Target: DUF2384 domain-containing protein from a Gammaproteobacteria bacterium: MVFKINKPFESERKISQSVIQVIELLGMYNAELARILGQQCGDIGELTSGQRCIKRGSNAWHQAALFIETYHLLFDYFDADSVAMYHWMRAHNKHLKGTPHLLIVDDNKLQSIHDYLCQLNQQKSQQADR

Starting nanobody, numbered sequentially along its chain: QVQLQESGGGLVQAGGSLRLSCAASGTISYIKAMGWYRQAPGKEREFVAAITSSRSTDYADSVKGRFTISRDNAKNTVYLQMNSLKPEDTAVYYCAVRAYVSGYVLLEDYWGQGTQVTVSS

Modelled complex:
Amino acid sequence: MVFKINKPFESERKISQSVIQVIELLGMYNAELARILGQQCGDIGELTSGQRCIKRGSNAWHQAALFIETYHLLFDYFDADSVAMYHWMRAHNKHLKGTPHLLIVDDNKLQSIHDYLCQLNQQKSQQADR
Amino acid sequence: QVQLQESGGGLVQAGGSLRLSCAASGTISYIKAMGWYRQAPGKEREFVAAITSSRSTDYADSVKGRFTISRDNAKNTVYLQMNSLKPEDTAVYYCAVRAYVSGYVLLEDYWGQGTQVTVSS
Repeated sequence: MVFKINKPFESERKISQSVIQVIELLGMYNAELARILGQQCGDIGELTSGQRCIKRGSNAWHQAALFIETYHLLFDYFDADSVAMYHWMRAHNKHLKGTPHLLIVDDNKLQSIHDYLCQLNQQKSQQADR
Repeated sequence: QVQLQESGGGLVQAGGSLRLSCAASGTISYIKAMGWYRQAPGKEREFVAAITSSRSTDYADSVKGRFTISRDNAKNTVYLQMNSLKPEDTAVYYCAVRAYVSGYVLLEDYWGQGTQVTVSS
């Protein structure tokens, strides 16, 4: 691993392609992505076709970056187990007091899920030392 | 928000050993990777070694078999055990940390101030 800064968000096209890929990998719908990004469903259709990119500095850009980083945290926590990731998103979570998928889509709690997964990953890494 | 404290540098004779330490502190949520870079006078900074939270390691070819990276996740500390040191290992060694920090969204890289390692012949 090399500590070169690879910023997947340096390009509007790259972040747009990445967030679409995350939705597909998590089995989520374009309508749900529209809610996460604060955009219309038609705008998401243009993102998936490549006609439009998420604009740097917009709320959609910040939400997309946050969502992509949340996916990476989930991926790390479950060691790339896509089935476990899918079920975790859709199961009631006592600590979050809700279903992560619905908290992200309906309740604007993406930052809370991100922070919780950071905590889980850090705890997991500390347990691995023992 | 993130402070990196390197220690363990110094002067050593060729063939000797040193152990570098770097403790990360501040508002850190999750450290994904830690590592070491070095810069000799008149040269560009070069990769030495890195270790992930899952203990996956990577080394520059010039140090493989001589240097060992490890981490203590409870202390947010990375170590570099440097054995069979050569004069060409003389450099300032920089700690690097890839982490999520409270109040920020993005995974970012943080750098220490550096610690001098000098290997005399």

All structures and changes in binding here are computed predictions, not measurements.

## Round 1: S29→A

Q: Binder S29, in CDR1, rests against target C118. What would you expect from S29→A?

A: Expect much weaker binding. The variant cannot be placed reliably on the target, and the starting design remains the incumbent. Only a hydroxyl is removed, and the contact with C118 does not explain so large a loss.

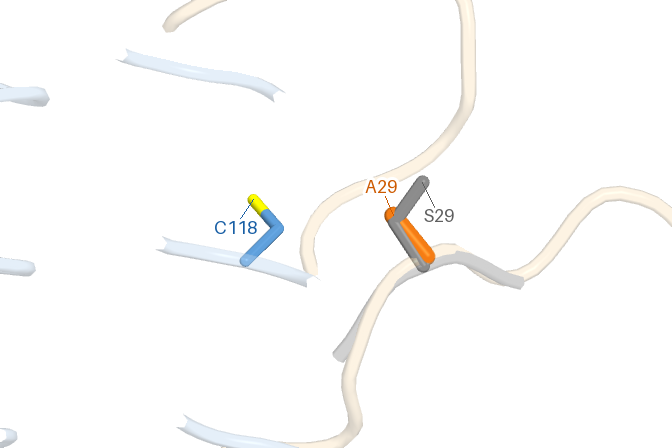
S29→A near target C118, overlaid on the earlier pose, with the old side chain gray, the new one orange and target residues blue. These views use one predicted model apiece and draw its polar contacts as dashes; the discussion ignores those that don't recur across predictions.

## Round 2: K32→F

Q: CDR1's K32 forms a salt bridge with target D76. Does the K32→F variant hold on more tightly?

A: Seemingly not; its predicted grip loosens greatly, and no dependable pose emerges. A bulky, nonpolar ring is probably a poor neighbour for the target's charged aspartate.

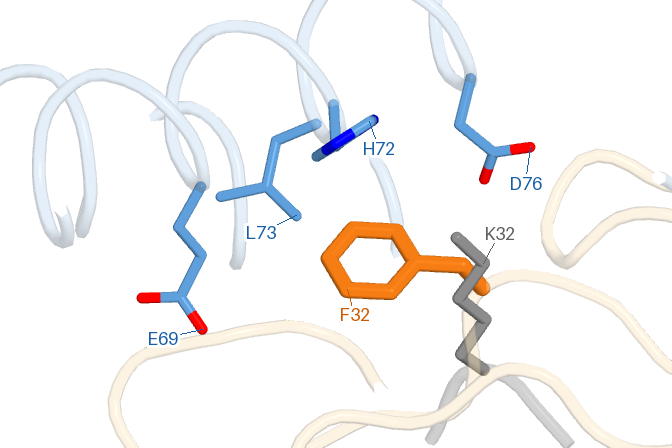
K32→F with target E69, H72, L73 and D76.

## Round 3: R55→N/D58→V

Q: In CDR2, R55 lies against target D129 in a salt bridge, while D58 grazes target M1. Could R55→N/D58→V weaken the interaction?

A: Yes, it is predicted to weaken it sharply, leaving the pose uncertain. Neutral asparagine cannot replace the charge pairing, a plausible cause, though the valine may contribute.

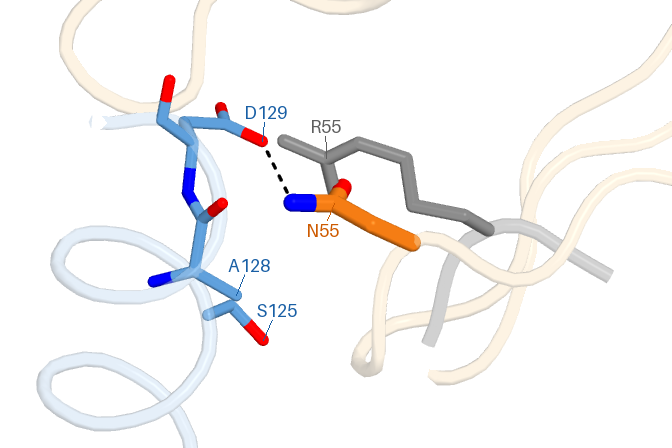
R55→N with target S125, A128 and D129.

## Round 4: G35→Y/D58→T

Q: G35 in CDR1 only brushes target F3, as D58 does target M1. Is G35→Y/D58→T worth synthesizing for tighter binding?

A: No, it is predicted to bind far worse, with no convincing placement. A tyrosine may not fit where glycine sat, but its effect cannot be separated from the threonine's.

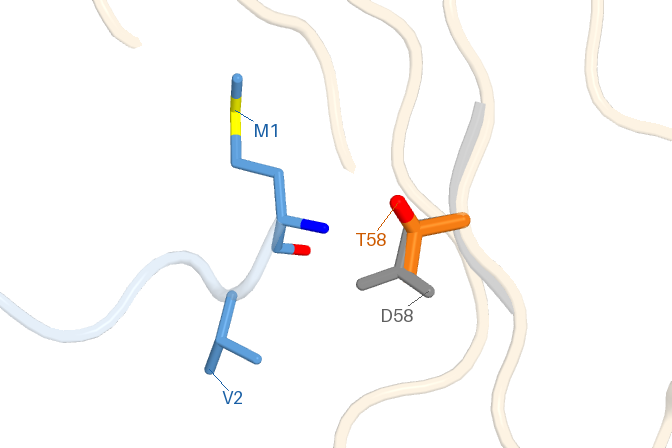
D58→T near target M1 and V2, overlaid on the earlier pose.

## Round 5: Y100→G/L106→Y

Q: In CDR3, Y100 hydrogen-bonds to target E69 and contacts E69, L73, H114 and C118, while L106 leans on target F9 and E69. Rate Y100→G/L106→Y: helps, hurts, or neutral?

A: It hurts badly, by prediction, and the model settles on no clear pose. Glycine removes a well-connected ring and tyrosine may crowd the leucine's site; either could be responsible.

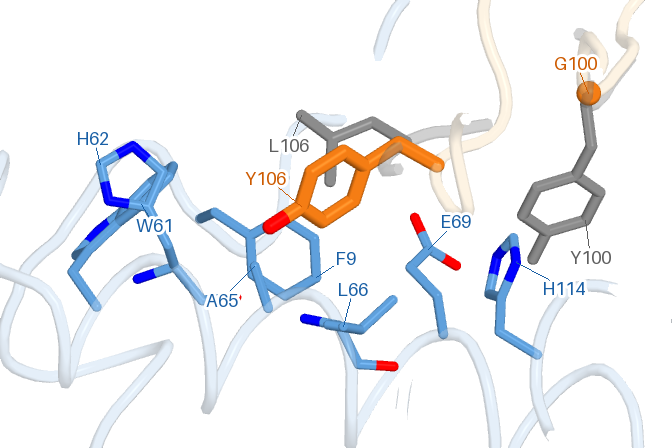
Y100→G/L106→Y overlaid on the earlier pose, with target F9, W61, H62, A65, L66, E69 and H114.

## Round 6: Y30→H/S53→R

Q: CDR1's Y30 nestles against target L73, C118, N121 and Q122, and CDR2's S53 skims target S125. By your best estimate, does Y30→H/S53→R strengthen, weaken or preserve binding?

A: It weakens it greatly, by this estimate, and the placement is unreliable. Histidine may cover the patch less well than the larger tyrosine, although the long, charged arginine could also interfere.

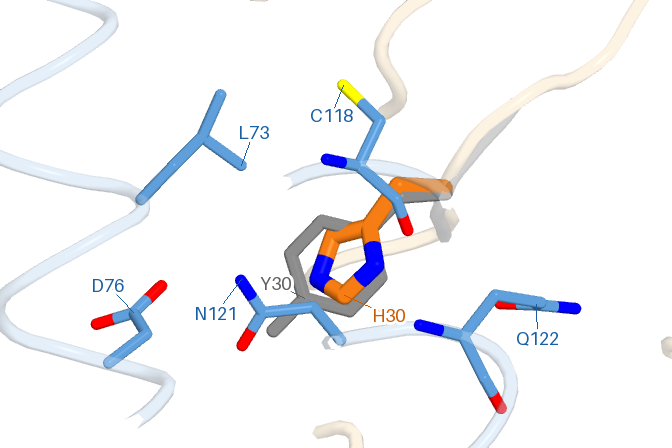
Y30→H overlaid on the earlier pose, with target L73, D76, C118, N121 and Q122.

## Round 7: Y104→L/D109→Y

Q: In CDR3, Y104 just reaches target H114, and D109 lightly touches target F3 and K4. What would you expect from Y104→L/D109→Y?

A: Expect stronger binding, probably; this becomes the incumbent. L104 only grazes target Q111 and H114, and Y109 has no lasting contact. Binder V105 gains contact with target A65, while binder Y37 and A96 lose theirs with target F3. These changes do not clearly explain the gain or show which mutation supplies it.

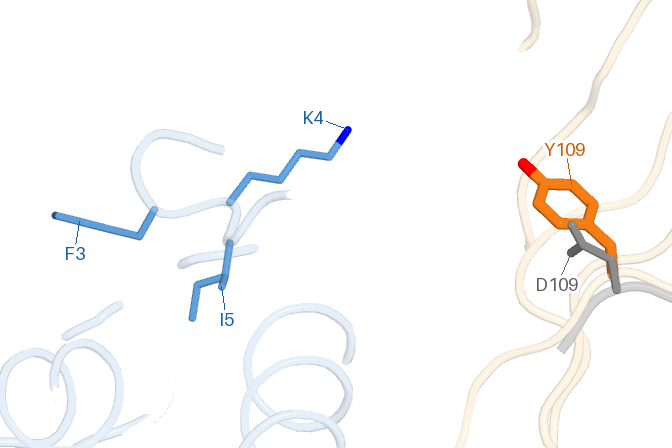
D109→Y with target F3, K4 and I5.

## Round 8: V105→L/L107→H

Q: CDR3's V105 sits against target A65, L66 and E69, with a backbone hydrogen bond to target H114. L107 makes a backbone hydrogen bond to target E69. Does V105→L/L107→H hold on more tightly?

A: Seemingly not; the computed grip is far looser, with no trustworthy pose. A longer side chain at 105 or a polar ring at 107 might displace the loop from these bonds.

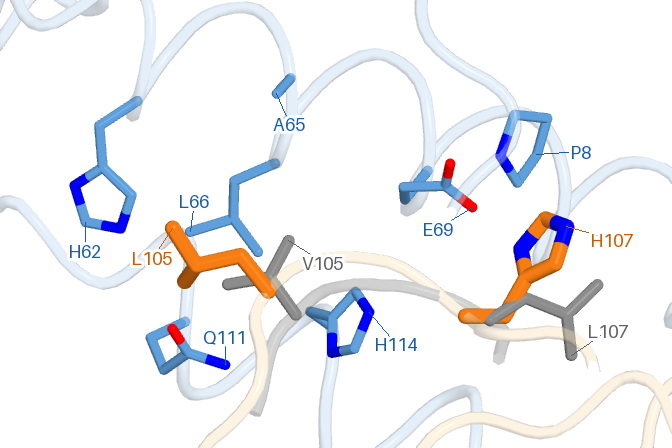
V105→L/L107→H with target P8, H62, A65, L66, E69, Q111 and H114.

## Round 9: V105→R/L106→T

Q: V105 keeps those contacts, and its neighbour L106 lies against target F9 and E69. Could V105→R/L106→T weaken the interaction?

A: Yes, the predicted loss is large. R105 contacts target H62 and L66 without the bond to H114, and T106 scarcely reaches F9 and E69. Binder Y37 regains target F3, but L107 loses its backbone bond to E69. Together the mutations appear to unseat CDR3.

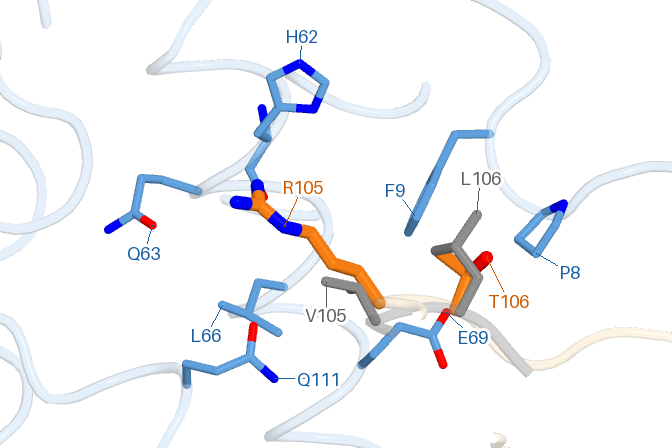
V105→R/L106→T with target P8, F9, H62, Q63, L66, E69 and Q111.

## Round 10: L107→M

Q: L107's contribution is its backbone hydrogen bond to target E69. Is L107→M worth synthesizing for tighter binding?

A: Yes, likely worth it: predicted binding improves, and it joins the incumbent. M107 keeps the bond and adds contact with target E69 and L73, probably because its flexible, nonpolar chain reaches farther.

The pose shifts. Binder R98 forms a salt bridge with E69, and Y100 trades its hydrogen bond to E69 for one to target D115. Binder S29 and N73 ease away from target C118 and Q126, respectively.

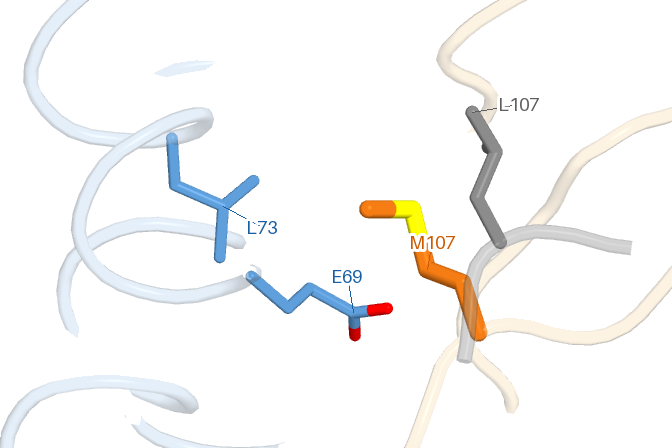
L107→M with target E69 and L73.

## Round 11: Y30→F

Q: Y30 still lies against target L73, C118, N121 and Q122. Rate Y30→F: helps, hurts, or neutral?

A: It hurts a great deal in the prediction, and the pose becomes doubtful. The hydroxyl is the only difference, so it seems to matter on this partly polar patch, though no hydrogen bond from it is seen.

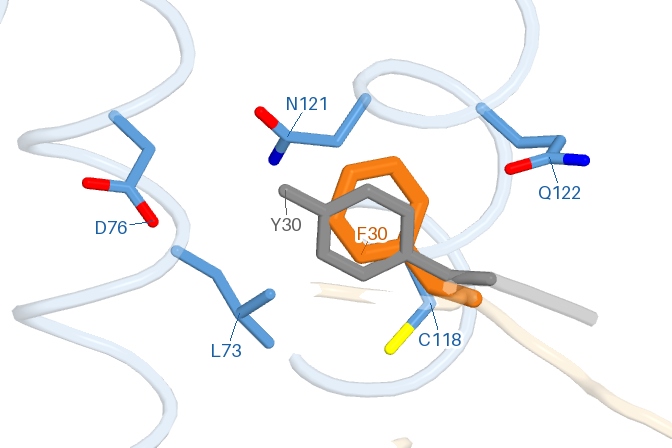
Y30→F overlaid on the earlier pose, with target L73, D76, C118, N121 and Q122.

## Round 12: S29→T/R55→A

Q: S29 now only skims target D115, C118, Q119 and Q122, while R55 retains its salt bridge with target D129. What is your best estimate for S29→T/R55→A?

A: Much weaker binding, by this estimate, without a credible pose. Losing the salt bridge would fit round 3, but position 29 is also sensitive on its own, so either mutation may be the cause.

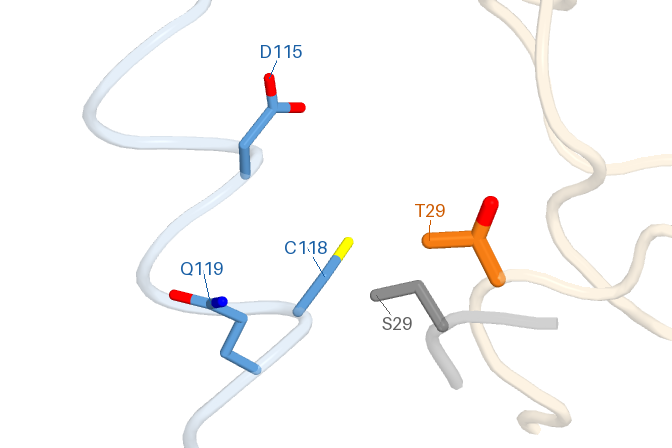
S29→T with target D115, C118 and Q119.

## Round 13: L106→T

Q: L106 now rests against target A65, L66 and E69. What would you expect from L106→T alone?

A: Expect far weaker binding. The pose shifts, with T106 against target F9 and E69. Binder S29 returns to target C118 and Y100 to E69, while the R98–E69 salt bridge and Y100's hold on target D115 disappear. Small, polar threonine probably cannot fill leucine's place on the nonpolar A65 and L66.

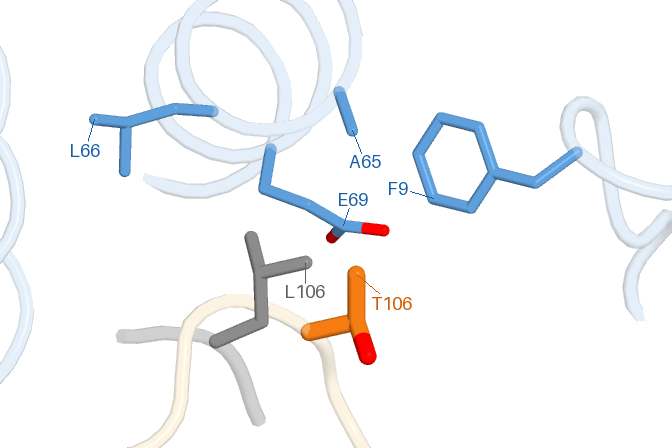
L106→T with target F9, A65, L66 and E69.

## Round 14: K32→N/V105→T

Q: K32 pairs with target D76 in a salt bridge, and V105 now makes a backbone hydrogen bond to target Q111. Does K32→N/V105→T hold on more tightly?

A: Seemingly yes; predicted binding is stronger, and both mutations enter the incumbent. N32 only brushes D76, so that salt bridge appears dispensable. T105 keeps the bond to Q111, perhaps because threonine matches valine's shape. Binder N73 regains target Q126, while binder W111 loses target I5. The contacts leave the source of the gain unclear.

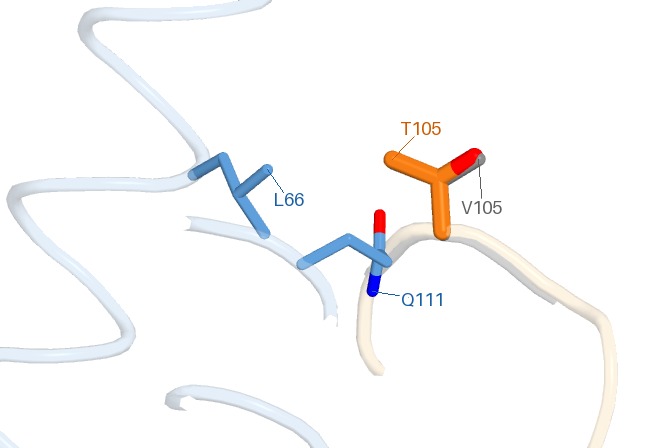
V105→T with target L66 and Q111.

## Round 15: Y109→R

Q: In the incumbent, Y109 has settled against target I5 and N6 and hydrogen-bonds to the I5 backbone. Could Y109→R weaken the interaction?

A: Yes, the model predicts a steep decline. The pose moves and R109 finds no stable partner. Arginine lacks the aromatic ring and may be unwelcome near the target's positively charged K4 and K7.

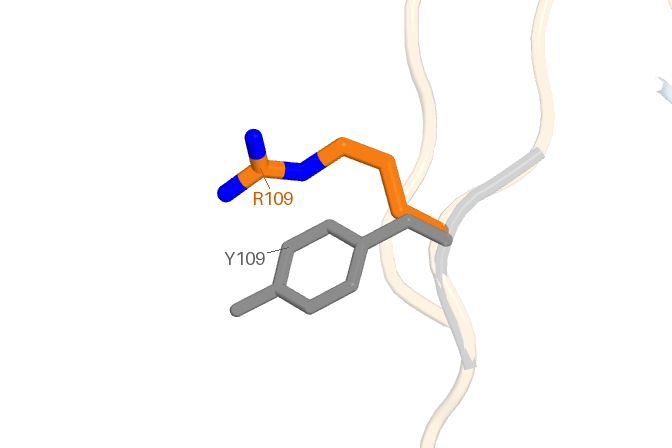
Y109→R, with the old binder overlaid on the new pose and no target residue close enough to draw.

## Round 16: Y30→F/R98→V

Q: Y30 contacts target L73, C118, N121 and Q122, and CDR3's R98 forms a salt bridge with target E69. Is Y30→F/R98→V worth synthesizing?

A: No, it is expected to bind far worse. In a shifted pose, F30 keeps only N121 and Q122, and V98 meets target I5. Binder I31 and N73 lose hydrogen bonds to target Q122 and S125. New contacts, from binder T52, S54 and N73 to target D76, K124 and D129 respectively, apparently fail to compensate. Y30→F is already costly alone, so the salt bridge's share is unknown.

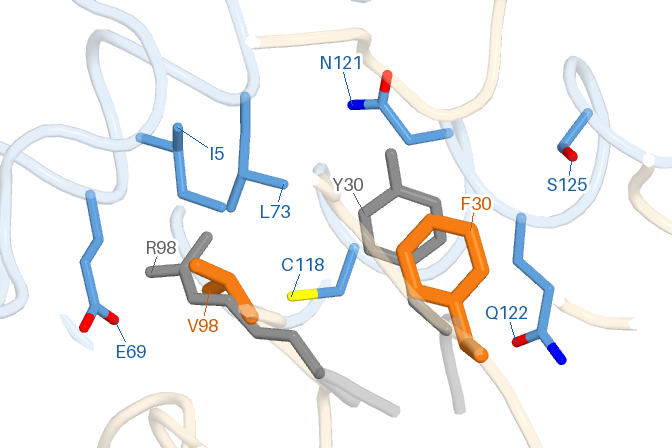
Y30→F/R98→V with target I5, E69, L73, C118, N121, Q122 and S125.

## Round 17: T105→L/M107→Y

Q: T105 makes a backbone hydrogen bond to target Q111; M107 makes one to target E69 and lies against E69 and L73. Rate T105→L/M107→Y: helps, hurts, or neutral?

A: It hurts severely, as computed, and no firm pose is found. As in round 8, leucine at 105 accompanies a ring at 107, and either may crowd the loop.

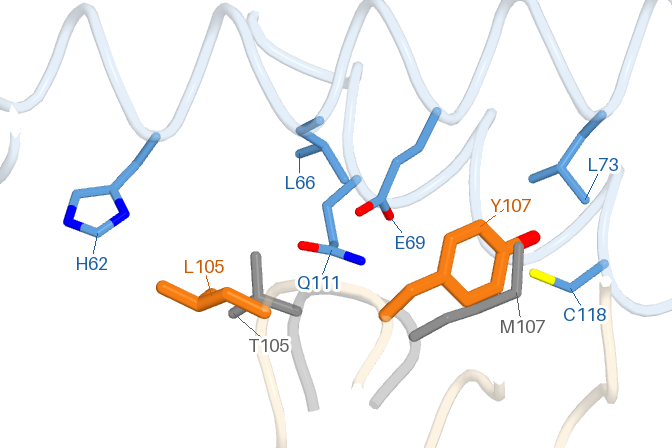
T105→L/M107→Y with target H62, L66, E69, L73, Q111 and C118.

## What this target wants

The best design is the round 14 incumbent, carrying K32→N/Y104→L/V105→T/L107→M/D109→Y. It is predicted to bind far better than the start, with a confidently modelled interface.

Final sequence: QVQLQESGGGLVQAGGSLRLSCAASGTISYINAMGWYRQAPGKEREFVAAITSSRSTDYADSVKGRFTISRDNAKNTVYLQMNSLKPEDTAVYYCAVRAYVSGLTLMEYYWGQGTQVTVSS

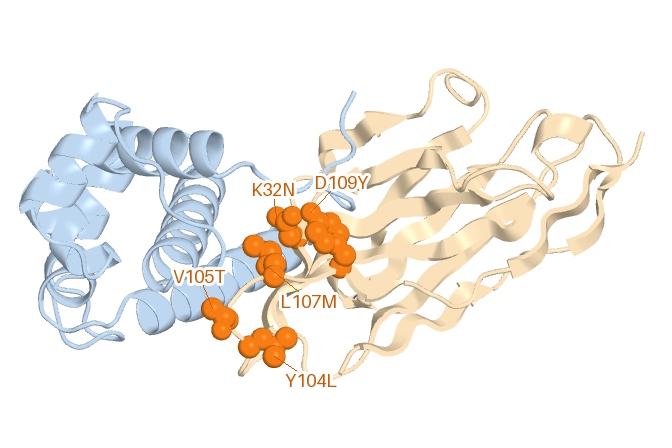
The final complex, with the target pale blue, the binder pale orange and side chains that differ from the start as orange spheres.

In CDR3, the predictions favor leucine at 106 against target A65 and L66, flexible methionine at 107 against target E69 and L73, and tyrosine at 109 beside target I5 and N6. Position 105 seems to suit a compact threonine or valine, with its backbone bonded to target Q111. Binder R98 supplies a positive charge for target E69, and Y100 hydrogen-bonds to target Q111 and D115, though neither is tested alone.

Elsewhere, they favor tyrosine at 30 against target L73, C118, N121 and Q122, serine at 29, a polar residue at 32 and probably arginine at 55 opposite target D129. Binder I31 and framework N73, A74 and N76 add hydrogen bonds along target Q122, S125 and D129, but are never varied.

The single mutations the predictions most clearly disfavor are S29→A, Y30→F, K32→F, L106→T and Y109→R. Longer side chains at 105, rings at 107 and replacing R55 also look risky, although that evidence comes only from paired mutations.